Side-chain substitutions in a minibinder against a Streptomyces tetratricopeptide repeat protein

The chosen site on this tetratricopeptide repeat protein from Streptomyces goshikiensis posed a problem of mixed chemistry. Its helices presented tryptophans and aliphatic side chains, which favor burial away from water, close to arginines and aspartates, which need water or a polar partner. A binder had to cover the first group without stranding the second. All structures and binding outcomes described here were computed, and none was measured.

Target sequence: MGLVTRWFVTWLWAAALLEGVLTDRLRVLGPEHPHTLATRLDVARWLTNAGEYGRATAELYALLPEQIDALGADHPSVEATRAALSRASTQNSAAPTPTDD

Starting binder, 88 residues: SLLKKLNTLAEVFRIIGGIMEDVQKLPPSERKEPYRKYLNQILEVLHKYGVEEEKIEKVKKIKEELEKNGYKDAPEKLMEIVEILMEN

Computed backbone of the complex, before any changes:
Amino acid sequence: MGLVTRWFVTWLWAAALLEGVLTDRLRVLGPEHPHTLATRLDVARWLTNAGEYGRATAELYALLPEQIDALGADHPSVEATRAALSRASTQNSAAPTPTDD
Amino acid sequence: SLLKKLNTLAEVFRIIGGIMEDVQKLPPSERKEPYRKYLNQILEVLHKYGVEEEKIEKVKKIKEELEKNGYKDAPEKLMEIVEILMEN
């Protein structure tokens, strides 16, 4: 298993653990709490780092309107989520390699 | 408490994410100082939230091991830090 694969596997596992943190924050703080929303962004960032670009894009797309509703369109977290969404969606749509699947 | 543990984990995950975003882009020869800086930030978070001294010492040992081996095992060792912080 190469070095890139080691980081990929490690970060997918880390994303799963962070989803556990998110589940607990949802229960304790509720879905609109700034810390809960921040954890959702962090989960999506870890999915992007793990090569799970489709999942990350879907999560960020869902997160953005909820952040705006809860925190306001001018909140710094909204811009951070837009940047993360752009990064994940760009890699999800990266130029196709004409290789076998 | 649960809230203290959640805050600690969330901040540590964010710092580790910063390692991926900022340090892994650098040539290996330039990674020592940024790795040291990020690992010190993790220790600062642990002190901020009053993490048990036993756990802090384990994290310090991991930092020393990484420095000695040129950060070759960084993915695995960073996850060991997370596992330590997840323990009761």

The starting binder met the target through its helices 1 and 4. Each mutant was made from, and compared with, the best design up to that point, called the reference. All mutations were in the binder.

(1) Y35I left predicted binding essentially unchanged. Binder Y35, in helix 2, had only grazed target W7, and isoleucine made no lasting contact. The aromatic ring apparently contributed little from this peripheral position, and the starting design remained the reference.

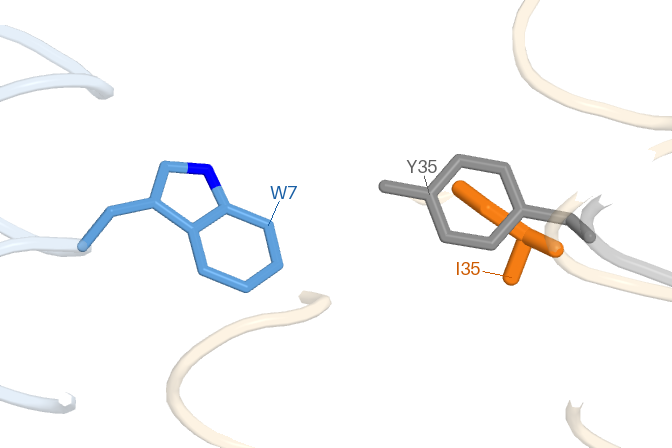
Y35I beside target W7, with the old side chain in gray, the new one in orange and target residues in blue, as in all close-ups. The close-ups each come from a single predicted structure, whose polar contacts are dashed; only those that persist from model to model count as bonds in the text.

(2) The double mutant L3S/I16F came out far behind in the prediction. In helix 1, binder L3 had rested against target L29 and binder I16 against target W46, but the mutant could not be placed reliably on the target. Serine removed a nonpolar surface and phenylalanine added bulk beside a tryptophan. Either could have been responsible, and both were discarded.

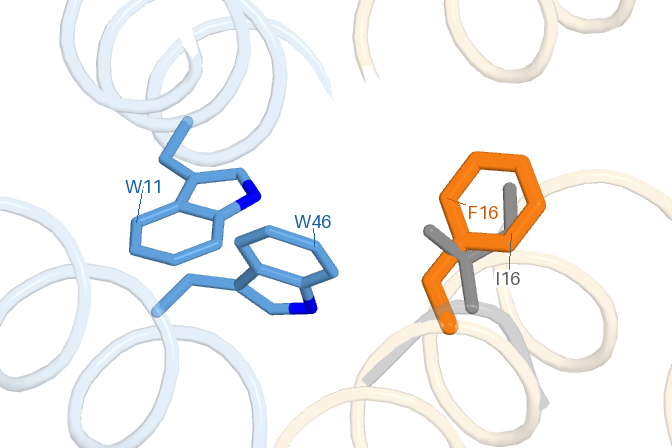
I16F, shown with target W11 and W46.

(3) With M79K, the prediction hardly moved. The methionine, in helix 4, had lain across target T10, W13 and A14, whereas lysine kept only W13. Binder V82 gained contact with W13, and binder P75 lost target T10. The hydrocarbon stem of lysine may have partly stood in for methionine, but with no net gain M79 was retained.

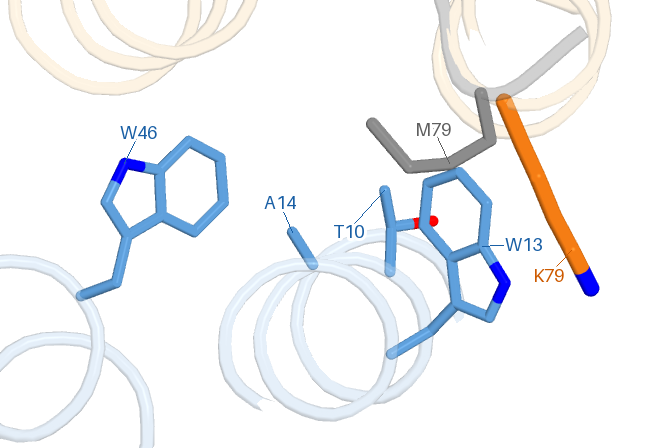
M79K, shown with target T10, W13, A14 and W46.

(4) L3R made predicted binding much weaker. The leucine's contact with target L29 gave way to a complex with no dependable arrangement. Because this mutation was made alone, it showed that position 3 was sensitive despite lying near the chain's end. A charged side chain was probably a poor partner for this aliphatic patch, as the serine of mutant 2 may also have been.

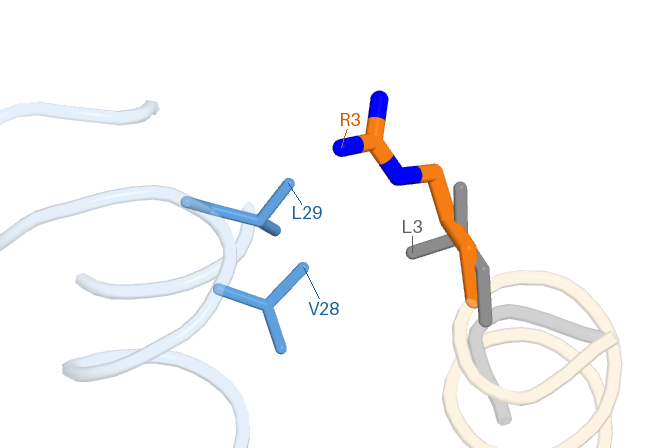
L3R overlaid on the earlier design's pose, with target V28 and L29.

(5) G18S finished level with the reference in the prediction. The glycine, in helix 1, had no persistent target contact, and serine merely brushed target R45. Binder M20 also picked up target W46. A small polar group was evidently tolerated here without adding much, and it was not kept.

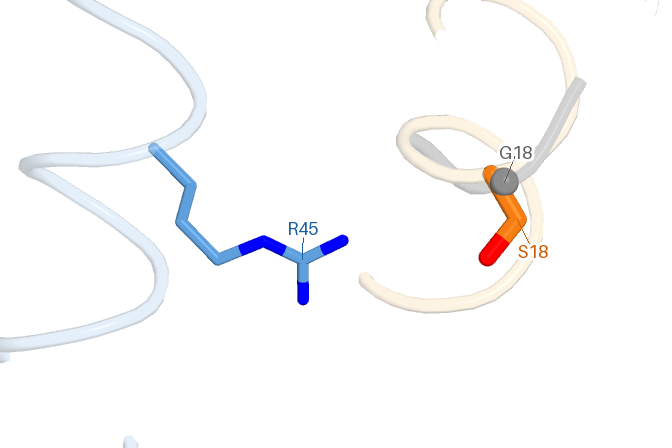
G18S, shown with target R45.

(6) D73S made no appreciable difference to predicted binding. Binder D73, in helix 4, had formed a salt bridge with target R6, and serine did not replace it with any stable contact. The bridge may have been dispensable because binder E76 also paired with that arginine. The reference stayed as it was.

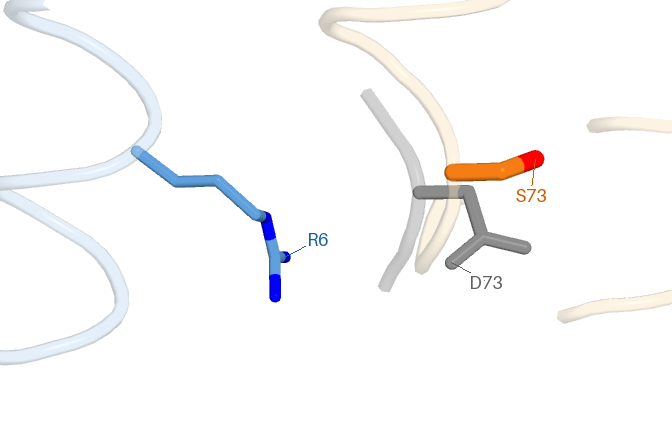
D73S, shown with target R6.

(7) Predicted binding was weaker for F13T. From the middle of helix 1, the phenylalanine had nestled among target A14, L17, L18 and W46, with a backbone hydrogen bond to W46 as well. Threonine only skimmed L18 and W46. In helix 4, binder V82 gained target W13 and binder P75 lost target T10. A short, partly polar side chain seemed unable to fill the hydrophobic space left by the ring.

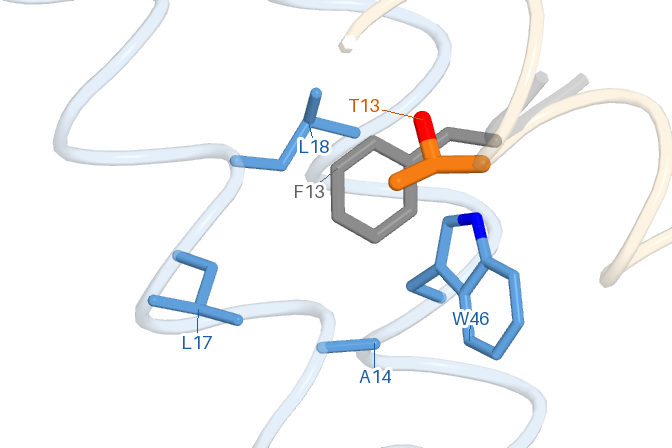
F13T, shown with target A14, L17, L18 and W46.

(8) F13M likewise came out behind in the prediction. Methionine preserved the contacts with target A14 and W46, including the hydrogen bond, but lost L17 and L18. Binder L3 and L9 also parted from target L29 and V21, respectively, although binder E76 and V82 gained packing against target R6 and W13. Nonpolar character alone appeared insufficient, and the breadth and rigidity of the ring probably mattered. F13 was retained.

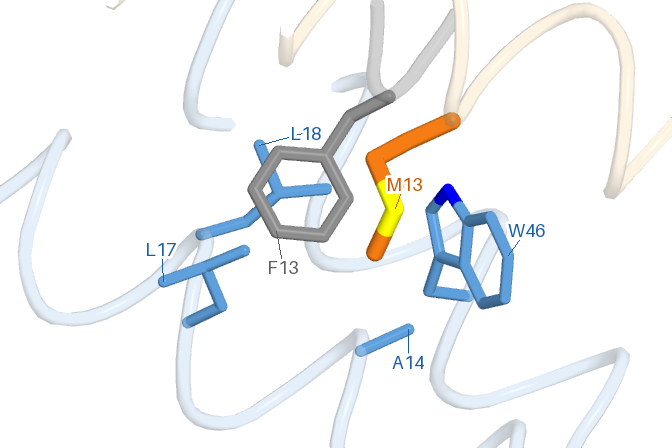
F13M, shown with target A14, L17, L18 and W46.

(9) L6K fell far behind the reference in the prediction. This helix 1 leucine had sat against target V21, D24 and R25, and with lysine no reliable binding arrangement emerged. Although the neighboring aspartate might have suggested room for a positive charge, leucine was probably serving as a snug nonpolar cover for the valine and the stems of the charged residues.

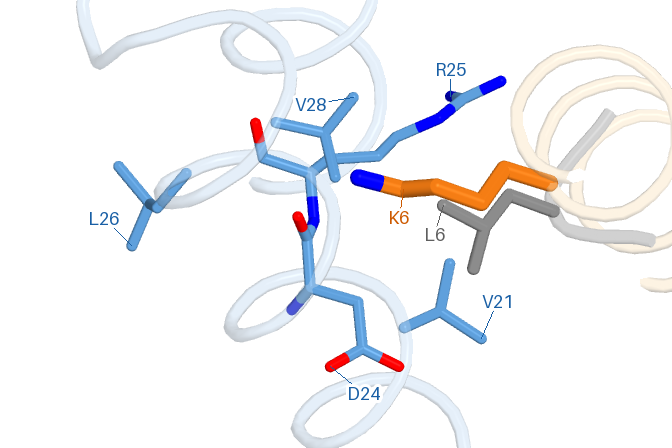
L6K overlaid on the earlier design's pose, with target V21, D24, R25, L26 and V28.

(10) For G17F, predicted binding was much stronger. Glycine at this helix 1 position had scarcely reached target W46, whereas phenylalanine lay against R45, W46 and N49. Binder M20 added contacts with target T10 and W46, and binder E21 gained a hydrogen bond to target N49, while binder E83 lost target W13. The ring most likely filled a vacant space, bounded by indole, guanidinium and amide groups whose flat faces suit an aromatic neighbor. Replacing glycine may also have steadied the helix. This mutant became the reference.

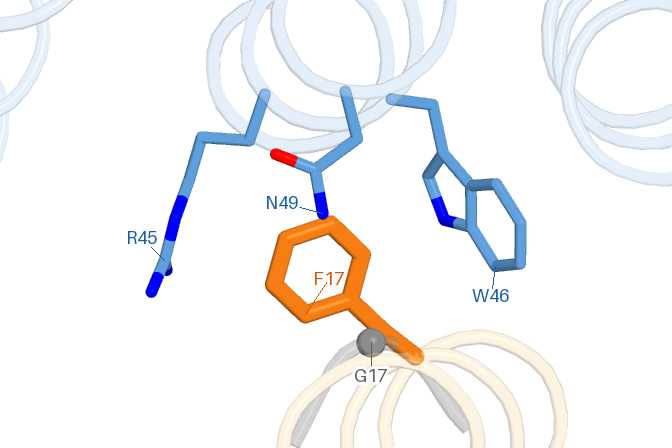
G17F, shown with target R45, W46 and N49.

(11) L6I/F13E gave much weaker predicted binding than the new reference. Binder L6 had covered target V21, D24 and R25, and binder F13 had covered target A14, L17, L18 and W46, but the mutant had no trustworthy modelled placement. Burying a carboxylate among nonpolar groups would be costly, and isoleucine branches closer to the backbone than leucine does. The two effects could not be separated, and neither mutation was kept.

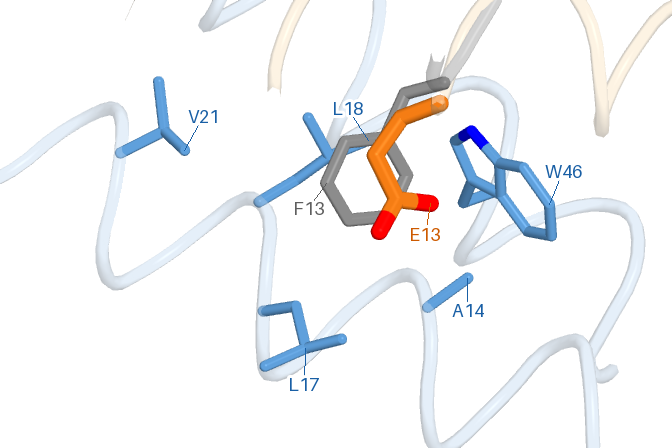
F13E, shown with target A14, L17, L18, V21 and W46.

(12) L2F ended up behind the reference in the prediction. At the start of helix 1, leucine had made glancing contact with target R27 and V28, while phenylalanine settled more fully against D24 and V28. The contacts did not explain the loss, though a ring beside the aspartate could have hindered its hydration. L2 was retained.

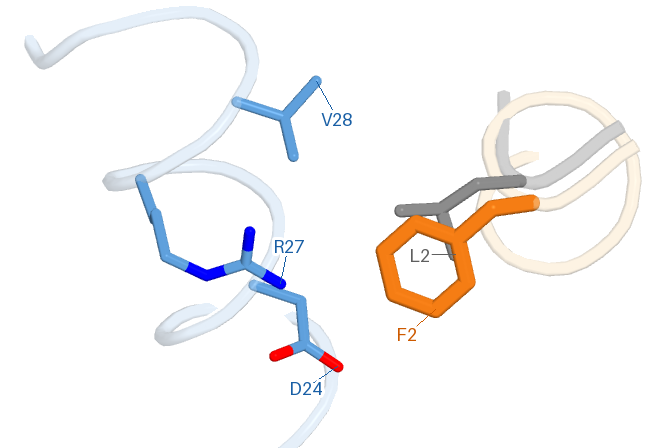
L2F, shown with target D24, R27 and V28.

(13) E21R/E76Y weakened predicted binding. In helix 1, E21 had hydrogen-bonded to target N49, whereas arginine only grazed target W11. In helix 4, tyrosine exchanged the salt bridge to target R6 for contact with target W13. Binder K72 and P75 also lost their hold on R6, and binder A74 left target W7. Loosening of this end of helix 4 was a plausible cause, but the loss at position 21 could have contributed too. Both glutamates stayed.

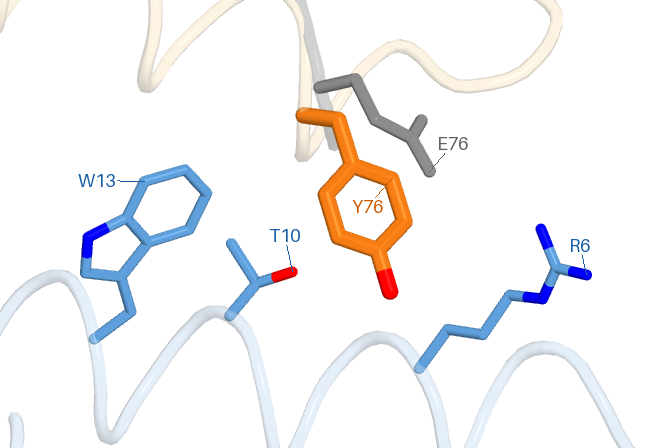
E76Y, shown with target R6, T10 and W13.

(14) The prediction put L6V/F13V far behind. Valine at position 6 kept target D24 and R25 but lost V21, and valine at position 13 kept target L18 and W46 but lost A14 and L17. Binder L9 also lost target V21 and binder M79 lost target A14, while binder V82 gained target W13 and L17. Both replacements were hydrophobic, so insufficient reach was a likely problem, although the share of each was unknown.

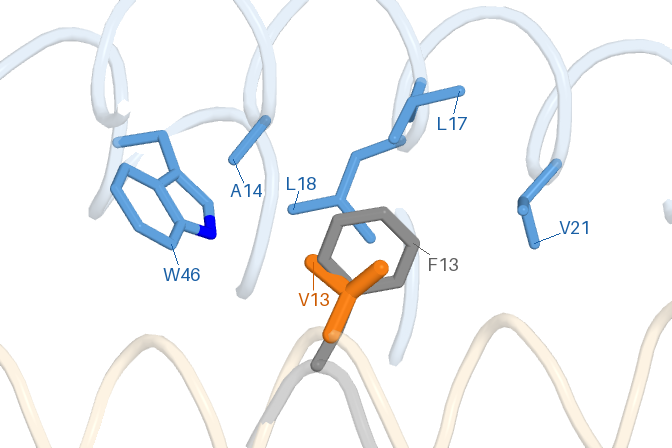
F13V, shown with target A14, L17, L18, V21 and W46.

(15) R31Y/V82I came out ahead in the prediction. Position 31, in helix 2, had no consistent target contact as either arginine or tyrosine. Position 82, in helix 4, lay just within reach of target L17 as either valine or isoleucine. The contacts therefore did not account for the gain, which might have arisen within the binder's own fold. Neither mutation could be credited alone, and both were carried into the new reference.

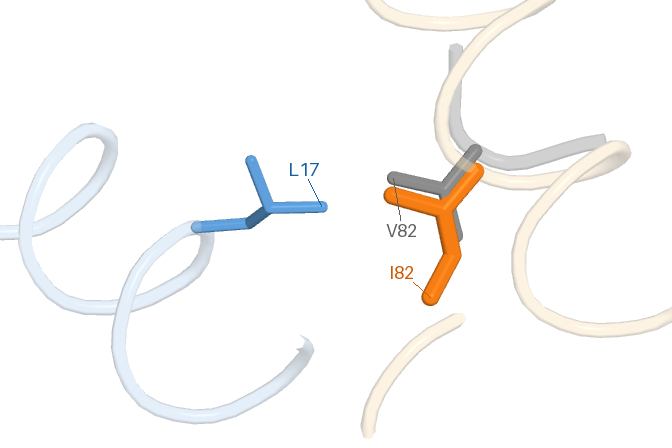
V82I, shown with target L17.

(16) With N7D/M20R, both in helix 1, predicted binding was weaker. Aspartate turned the hydrogen bond between binder N7 and target R25 into a salt bridge. Binder M20 had spanned target W7, T10, W11 and W46, whereas arginine kept W7 and W11 and hydrogen-bonded to the backbone of target N49. Binder P75 also gained contact with target L3. The new polar interactions may not have repaid the lost packing and the cost of shielding charges from water, but neither mutation was tested alone. Both were dropped.

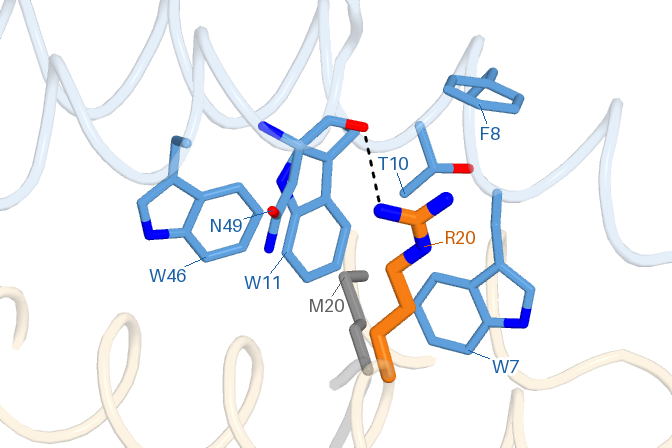
M20R, shown with target W7, F8, T10, W11, W46 and N49.

(17) N7Q/E76D came out far behind in the prediction. Glutamine maintained the hydrogen bond that asparagine had made to target R25. Aspartate at position 76, one methylene shorter than glutamate, lost the salt bridge to target R6 and found no other lasting partner. That loss echoed mutant 13 and suggested a need for reach as well as charge, although a cost from N7Q could not be excluded.

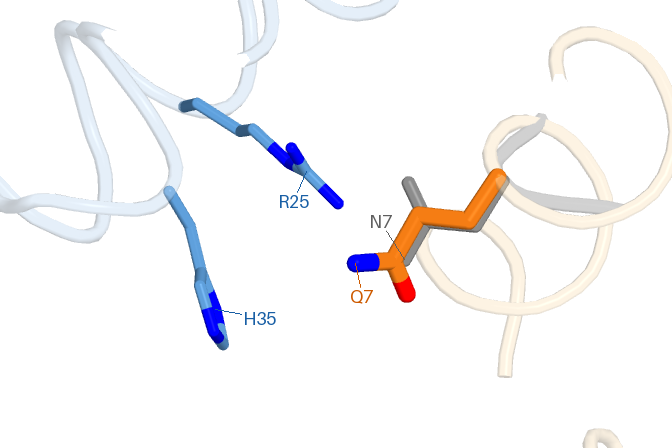
N7Q, with the old binder overlaid on the new pose and target R25 and H35 drawn.

The best design overall was mutant 15, which carried G17F, R31Y and V82I. Its predicted binding was much stronger than that of the starting design, and its interface was modelled with confidence.

Final sequence: SLLKKLNTLAEVFRIIFGIMEDVQKLPPSEYKEPYRKYLNQILEVLHKYGVEEEKIEKVKKIKEELEKNGYKDAPEKLMEIIEILMEN

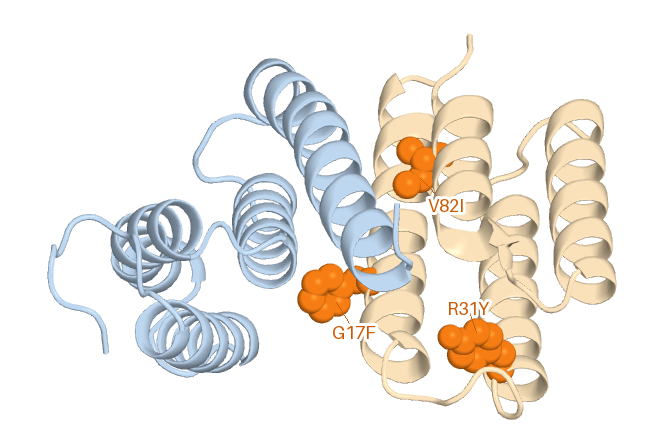
The whole final complex, with the target in pale blue, the binder in pale orange and side chains that differ from the start as orange spheres.

The predictions favored a well-fitted nonpolar face along binder helix 1. This meant leucine at position 3 against target V28 and L29, leucine at 6 against target V21, D24 and R25, and phenylalanine at 13 among target A14, L17, L18 and W46. A second phenylalanine, at 17 against target R45, W46 and N49, gave the clearest gain. Binder I16 and M20 added to the coverage of the target's tryptophans, as did P75, L78 and M79 from helix 4.

Around this face, the favored design kept binder N7 with target R25, binder R14 with target D42, binder E21 with target N49 and R87, and binder E76 with target R6. Evidence for keeping N7, E21 and E76 came only from double mutants, and R14 was never varied. Y31 and I82 were favored as a pair, while positions 18, 35, 73 and 79 each tolerated the one substitution tried. The predictions argued against positive charge at 3 or 6, against smaller or more flexible side chains at 13, and against assuming that an extra contact or salt bridge would by itself improve a design.